Interviewer: The target is Esterase YbfF from Actinomycetes, possibly just one domain of it: MRTPTEHHATVRGLRLAYLDFGGAGTPLLVLHGHFGRGRQFARLAADLAPDHRVIALDLRGHGHSGRDGDVTPDAYTADVTEFLDDLARSSGPMPVLGHSMGGVIAFRVAARRPDLVSALVVEEGGALNRRPEIADPVLDVRGWVRRAPTLAALRREVESRGIPDATYFLESAHEYADGWGFLFDHDDVTSSQEELIGDWRPDWLGSDCPALLVHGRDSTVLPTDMAEDMARRRPHTVLRTFPGCGHWVHDDDPAGFAETVRDFLGATHATGRR

The starting minibinder is: MSELFSKLKDSGLPDEVQREIARKVASGALLERFERLLAKLNAGDLDSISEARKFFSENGLSEEAFDAFIEWRLKQ

Here is the predicted structure of the unmutated complex.
């Protein structure tokens, strides 16, 4: 497997880390969700090569990026807008893929700067995130252990908190001097989820670039009716529902996810449309 | 047999993963199965953590070996 190069950029006074998976293909900006980091897209980057060059940003408060306690959707959106604006100076507008929160941030950027975003891929990013439509919009992790003596102990501690499979969090695991912990602050990431409670449908409908909406049929985070409504209401939007996948479609069916994304991106590139 | 153990040592895999694979070879597990494991690792098919967890479970590798593998991958 090819090891990506880690880079850094100062964005709105904060040092953000990103991975450049390299190659001469068309650039694709990818955004993780809560608890995630850019490295989670390594498999996607490998599957999209050589036609696409994946650039994976660690959002503020996540991965190797800086933290300042401001984890609002506006802060994320402003960061990504400035980062993408810098990339676009040399590469032109590019497609943006986002998972979960990253999907919401992606379509918010497209609404505010349609000149920067040539296409959207929204994986499991619901535009309406509130009760009662979403029963549990916040996973409160303030009580999770900060450090464990081994990675296995960290995984078991998370699972003891009612998470049946901590595997989805392990990409953000890190060995600190005092043990294994996560590359996010527990208070910040809980607050970030609280700040994401809201109605983002105006932002979803606020752009008209081609969009692919990826929905896991077994997801408890994006209800099927909501995914169908999002696709029906926004022009130029294709919905792809993955049977047997939950909230992490890129992990549950990585080959199918990559093929679907490749076909979508190929269609938008071949026509030359933006 | 000693050729296969040399390949395993040269793989750079964590010691726990190497020991578990070696035990399966020593217990009469098929040589072809072990070489398929190395091929999947080299192809990057186990970069998905969910796919790695499924692969380890389906091939009778322990949760301890899975955790060692993920720990090793995170340090690459």
């Amino acid at each position: 497997m090819r090891t990506p190069t880690e880079h850094h950029a100062t964005v709105r006074g904060l040092r953000l880390a990103y991975l450049d998976f390299g190659g001469a293909g068309t650039p694709l900006l990818v955004l993780h969700g809560h608890f995630g980091r850019g490295r989670q897209f390594a498999r996607l980057a490998a599957d999209l090569a050589p036609d696409h060059r994946v650039i994976a940003l660690d959002l503020r408060g996540h991965g190797h990026s800086g933290r300042d306690g401001d984890v609002t959707p506006d802060a994320y959106t402003a960061d990504v807008t400035e980062f993408l604006d810098d990339l676009a100076r040399s590469s032109g507008p590019m497609p943006v893929l986002g998972h979960s929160m990253g999907g919401v941030i992606a379509f918010r950027v497209a609404a505010r700067r349609p000149d920067l975003v040539s296409a959207l891929v929204v994986e499991e990013g619901g535009a309406l995130n509130r009760r009662p439509e979403i029963a549990d919009p916040v996973l409160d992790v303030r009580g999770w252990v900060r450090r464990a003596p081994t990675l296995a102990a960290l995984r078991r501690e998370v699972e003891s908190r009612g998470i049946p499979d901590a595997t989805y969090f392990l990409e953000s695991a890190h060995e600190y001097a005092d043990g294994w912990g996560f590359l996010f602050d527990h208070d910040d990431v809980t607050s970030s989820q609280e700040e994401l409670i809201g109605d983002w449908r105006p932002d979803w409908l606020g752009s008209d670039c081609p969009a692919l909406l990826v929905h896991g049929r077994d997801s408890t985070v994006l209800p099927t009716d909501m995914a169908e409504d999002m696709a029906r209401r926004r022009p130029h939007t294709v919905l792809r529902t993955f049977p047997g996948c939950g909230h992490w479609v890129h992990d549950d069916d990585p080959a199918g996810f990559a093929e679907t994304v490749r076909d979508f991106l190929g269609a938008t590139h071949a026509t030359g449309r933006r | 047999m000693s050729e296969l153990f040399s390949k395993l040592k040269d793989s750079g895999l964590p010691d726990e993963v190497q020991r578990e694979i070696a035990r399966k070879v020593a217990s009469g597990a098929l040589l072809e199965r072990f070489e398929r494991l190395l091929a999947k690792l080299n192809a990057g098919d186990l970069d998905s953590i969910s796919e790695a967890r499924k692969f380890f479970s389906e091939n009778g590798l322990s949760e301890e070996a899975f955790d060692a593998f993920i720990e090793w991958r995170l340090k690459q």

Designer: Every structure and outcome here is a computed prediction, with no affinity measured.

Interviewer: Do the binder replacements F66→D and L74→Y together make it bind better?

Designer: No, predicted binding is far worse. In the start, F66 grazes the target's T167 and L170, while L74 rests against its E171 and A173. The mutant has no reliable pose. A charge beside nonpolar surface or a bulky ring could be responsible, but I can't separate them. The start remains our reference.

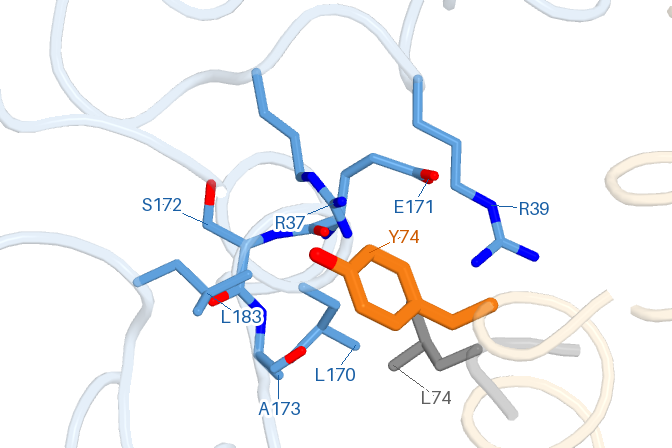
L74→Y overlaid on the earlier pose near target R39, E171 and A173, with the old side chain gray, the new orange and the target blue. The close-ups each come from a single predicted structure, whose polar contacts are dashed; the text goes by what most predictions agree on, which may be fewer bonds.

Interviewer: Which way does binding move with E51→R?

Designer: Upward, in the prediction. Binder E51, in helix 4, forms a salt bridge with target R43 and touches P254. Arginine keeps the P254 contact and adds target D251. That acidic neighborhood may suit a positive side chain enough to offset having R43 nearby. This becomes the reference.

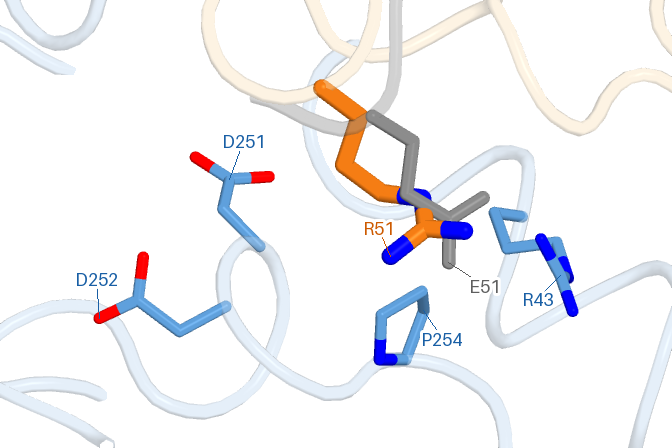
E51→R with target R43, D251, D252 and P254.

Interviewer: Do D45→R, I49→F and S50→K improve the fit?

Designer: Yes, modelled binding improves. Binder loop position 45 goes from brushing target R43 to resting on M1. In helix 4, F49 keeps isoleucine's contacts with target T167, L170 and E171, while K50 trades serine's contact with target Y168 for a salt bridge to D252. Charge pairing and a broader nonpolar side chain may both help, though neither is isolated. All three carry forward.

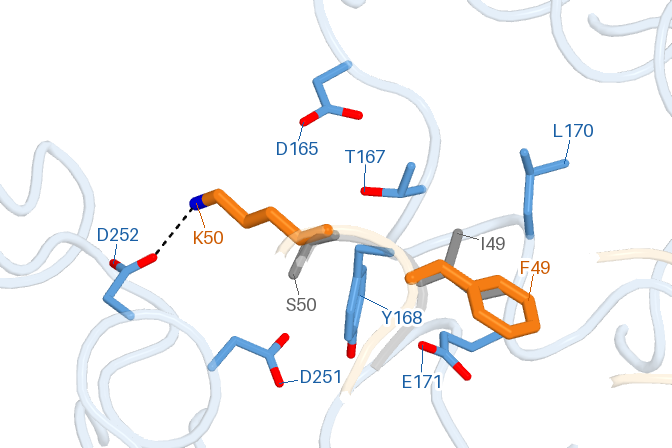
I49→F and S50→K with target T167, L170, E171 and D252.

Interviewer: Do A29→G and L30→N weaken binding?

Designer: No, they're predicted to strengthen it. Neither binder loop position touches the target consistently, before or after, so the contacts don't explain the gain. Both join the reference.

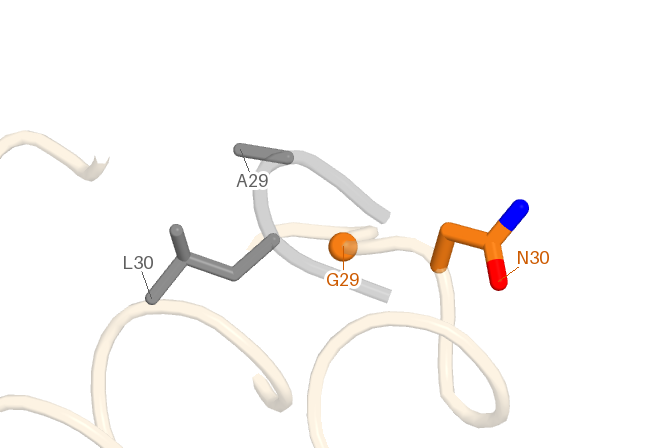
A29→G and L30→N, with no target residue close enough to draw.

Interviewer: Is binding lost with R73→Y?

Designer: No, the prediction is about the same. Binder R73, in helix 5, sits near the like-charged target R39, and tyrosine makes no lasting contact. This side chain seems to contribute little. The reference keeps R73.

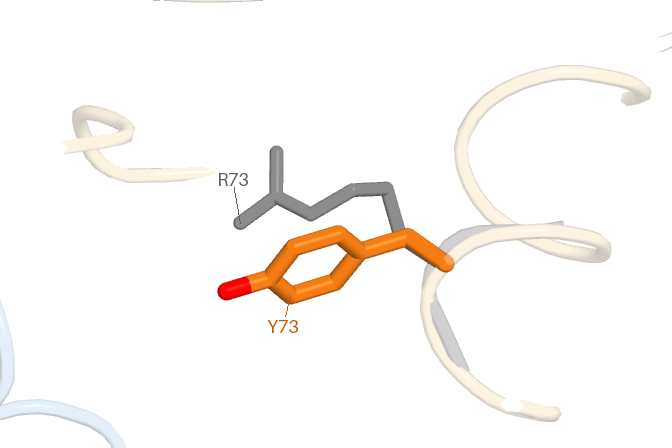
R73→Y, with no target residue within drawing range.

Interviewer: After E3→D, does binding go down?

Designer: No, computed binding stays about level. Both acids sit in binder helix 1 without regular target contact, so shortening the side chain plausibly matters little. E3 stays.

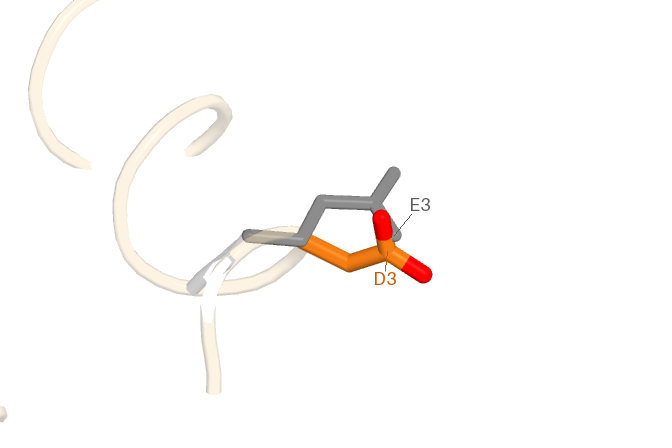
E3→D, with no target residue near enough to show.

Interviewer: Do L46→M and R53→I give better binding?

Designer: No, predicted binding drops sharply. Binder L46 lies against target M1 and R43, whereas methionine only skims M1. Binder R53, in helix 4, bridges to target E159 and D165 and leans on T167; isoleucine keeps just a faint T167 contact. Poorer loop packing or a branched, nonpolar residue beside those acids could be the cause. Neither replacement is kept.

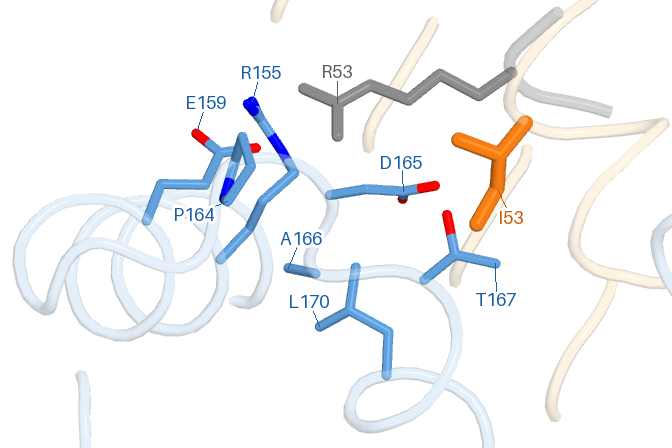
R53→I with target R155, E159, D165 and T167.

Interviewer: What direction does binding take with D67→A?

Designer: Downward, by prediction. Binder D67, in helix 5, contacts target A152 and forms a salt bridge with R155. Alanine merely brushes target L151 and A152. Losing the charge pair is the likely cost, so D67 stays.

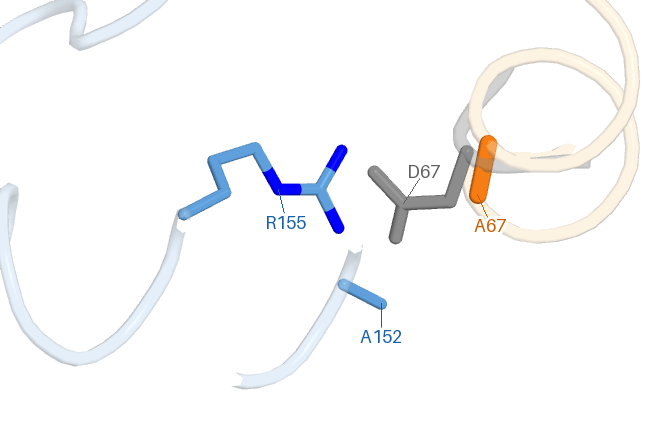
D67→A with target A152 and R155.

Interviewer: Do F49→I, R51→E and D67→E make the surfaces more complementary?

Designer: No, modelled binding worsens greatly. Binder I49 retains the ring's packing partners but loses the backbone hydrogen bond to target E171. Binder E51 regains its bridge to target R43, and E67 still pairs with target R155 but leaves A152. Elsewhere, binder D47 and R53 each lose a salt bridge. Reversing the helpful E51→R probably contributes, but the blame can't be apportioned. The reference stands.

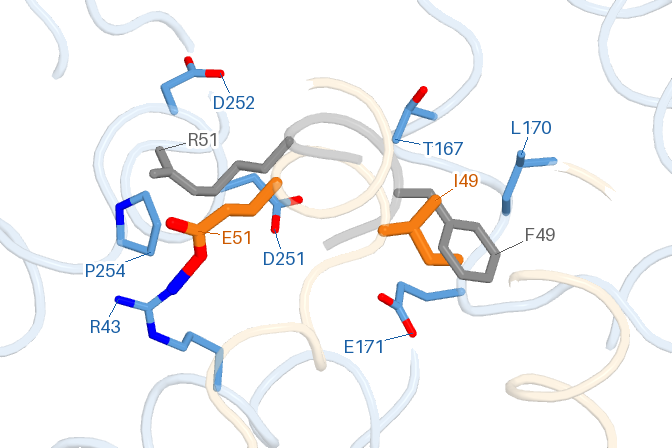
F49→I and R51→E with target R43, T167, L170, E171 and P254.

Interviewer: Do E71→F and K75→F weaken binding?

Designer: Yes, the prediction says they do. Both helix 5 residues of the binder lie against target W180, and K75 bridges to target E175. The new rings contact target L151 and W180, but the bridge disappears, the pose shifts, and binder F49 loses target L170 and E171. Packing here may come at the expense of helix 4's seating. Neither is retained.

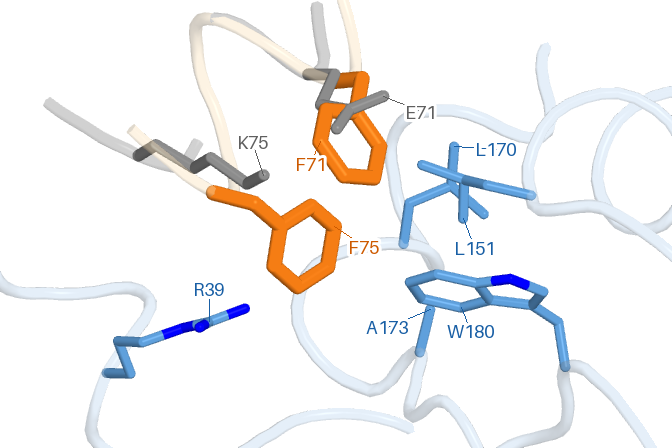
E71→F and K75→F near target L151 and W180, with the old binder overlaid on the new pose.

Interviewer: Is binding lost with L31→I and K40→M?

Designer: No, a gain is predicted. Both sit in binder helix 3. Position 31 has no persistent target contact either way, while position 40 goes from none to grazing target R43. Removing a positive charge near that arginine might help, but the contacts explain little. Both enter the reference.

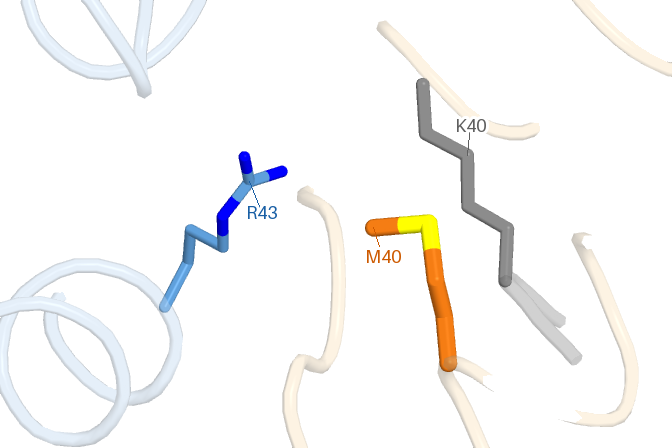
K40→M near target R43, with the old binder overlaid on the new pose.

Interviewer: After L41→W, G44→V and L46→E, does binding fall?

Designer: Yes, computed binding falls. Binder L41, in helix 3, lightly touches target M1, and loop residue G44 skims target M1, R2 and A46. Their replacements lose those contacts. Binder E46 still meets target M1, but puts a charge against a nonpolar side chain. Valine could also strain a loop that glycine accommodates. The causes remain entangled, and the reference is unchanged.

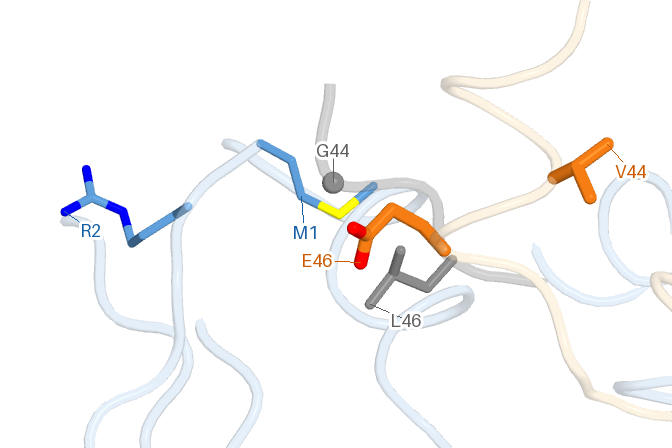
L46→E and G44→V with target M1 and R2.

Interviewer: Does R53→H make it bind better?

Designer: No, expected binding is about the same. Histidine gives up the bridges to target E159 and D165, only grazing R155 and T167. So those bridges seem dispensable, perhaps offset by repulsion from target R155, and their loss alone hardly explains the mutant containing R53→I. R53 stays.

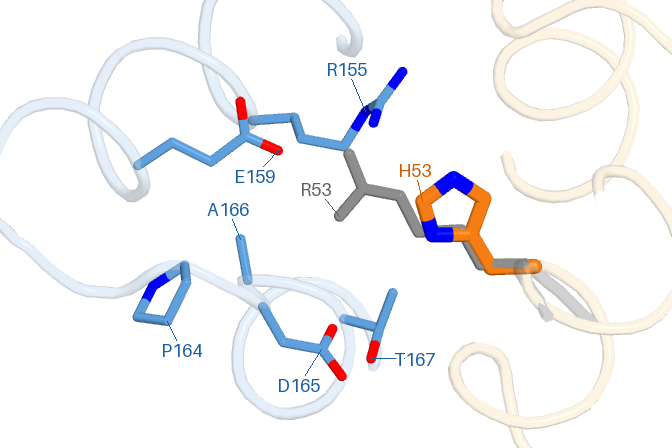
R53→H with target R155, E159, D165 and T167.

Interviewer: And which direction for L74→F?

Designer: Steeply downward, in the prediction. Binder L74 now nestles against target L151 and W180. Phenylalanine keeps both and adds target A173, yet binder D47, S48 and K50 lose interactions elsewhere. The ring may be too bulky to let the binder seat properly, which would also fit the mutant containing L74→Y. L74 stays.

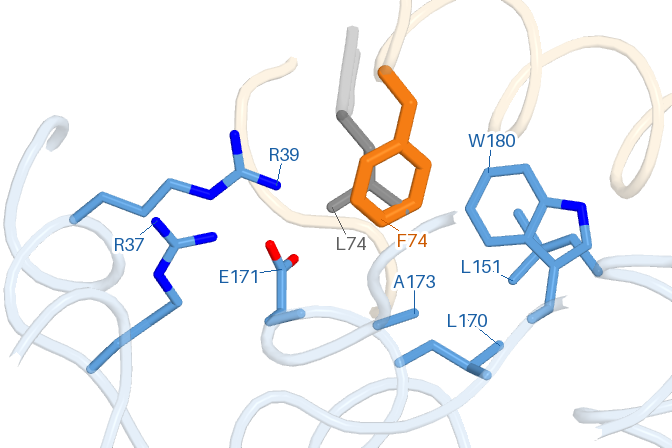
L74→F with target L151, A173 and W180.

Interviewer: Which design is best overall?

Designer: The reference carrying A29→G, L30→N, L31→I, K40→M, D45→R, I49→F, S50→K and E51→R. It has a confident modelled interface and is predicted to bind far better than the start.

Its sequence is: MSELFSKLKDSGLPDEVQREIARKVASGGNIERFERLLAMLNAGRLDSFKRARKFFSENGLSEEAFDAFIEWRLKQ

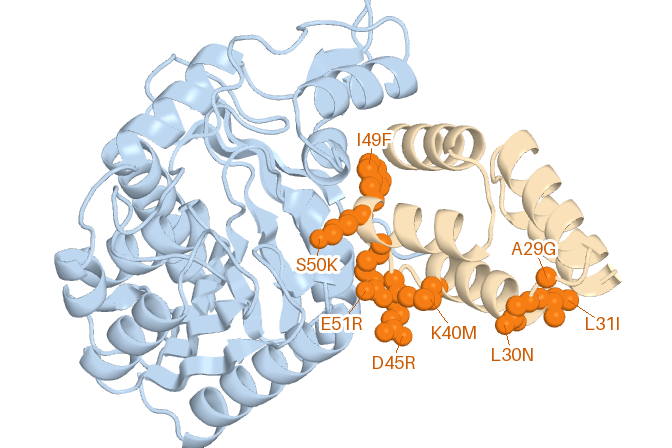
The final complex, with the target pale blue, the binder pale orange and side chains differing from the start as orange spheres.

Interviewer: What does this target want from a binder?

Designer: The predictions favor positive side chains at binder positions 50 and 51, beside target D251 and D252, and aspartate at 67 facing target R155. They favor nonpolar packing from binder F49 on target T167, L170 and E171, and from leucine at 74 on target L151 and W180. Support for F49 and K50 comes only from combined replacements, as does the case for keeping binder L46 against target M1.

Binder position 53 tolerates histidine, and 73 tolerates tyrosine. The predictions argue against aromatic rings at 74, paired rings at 71 and 75, removing the acid at 67, and restoring one at 51.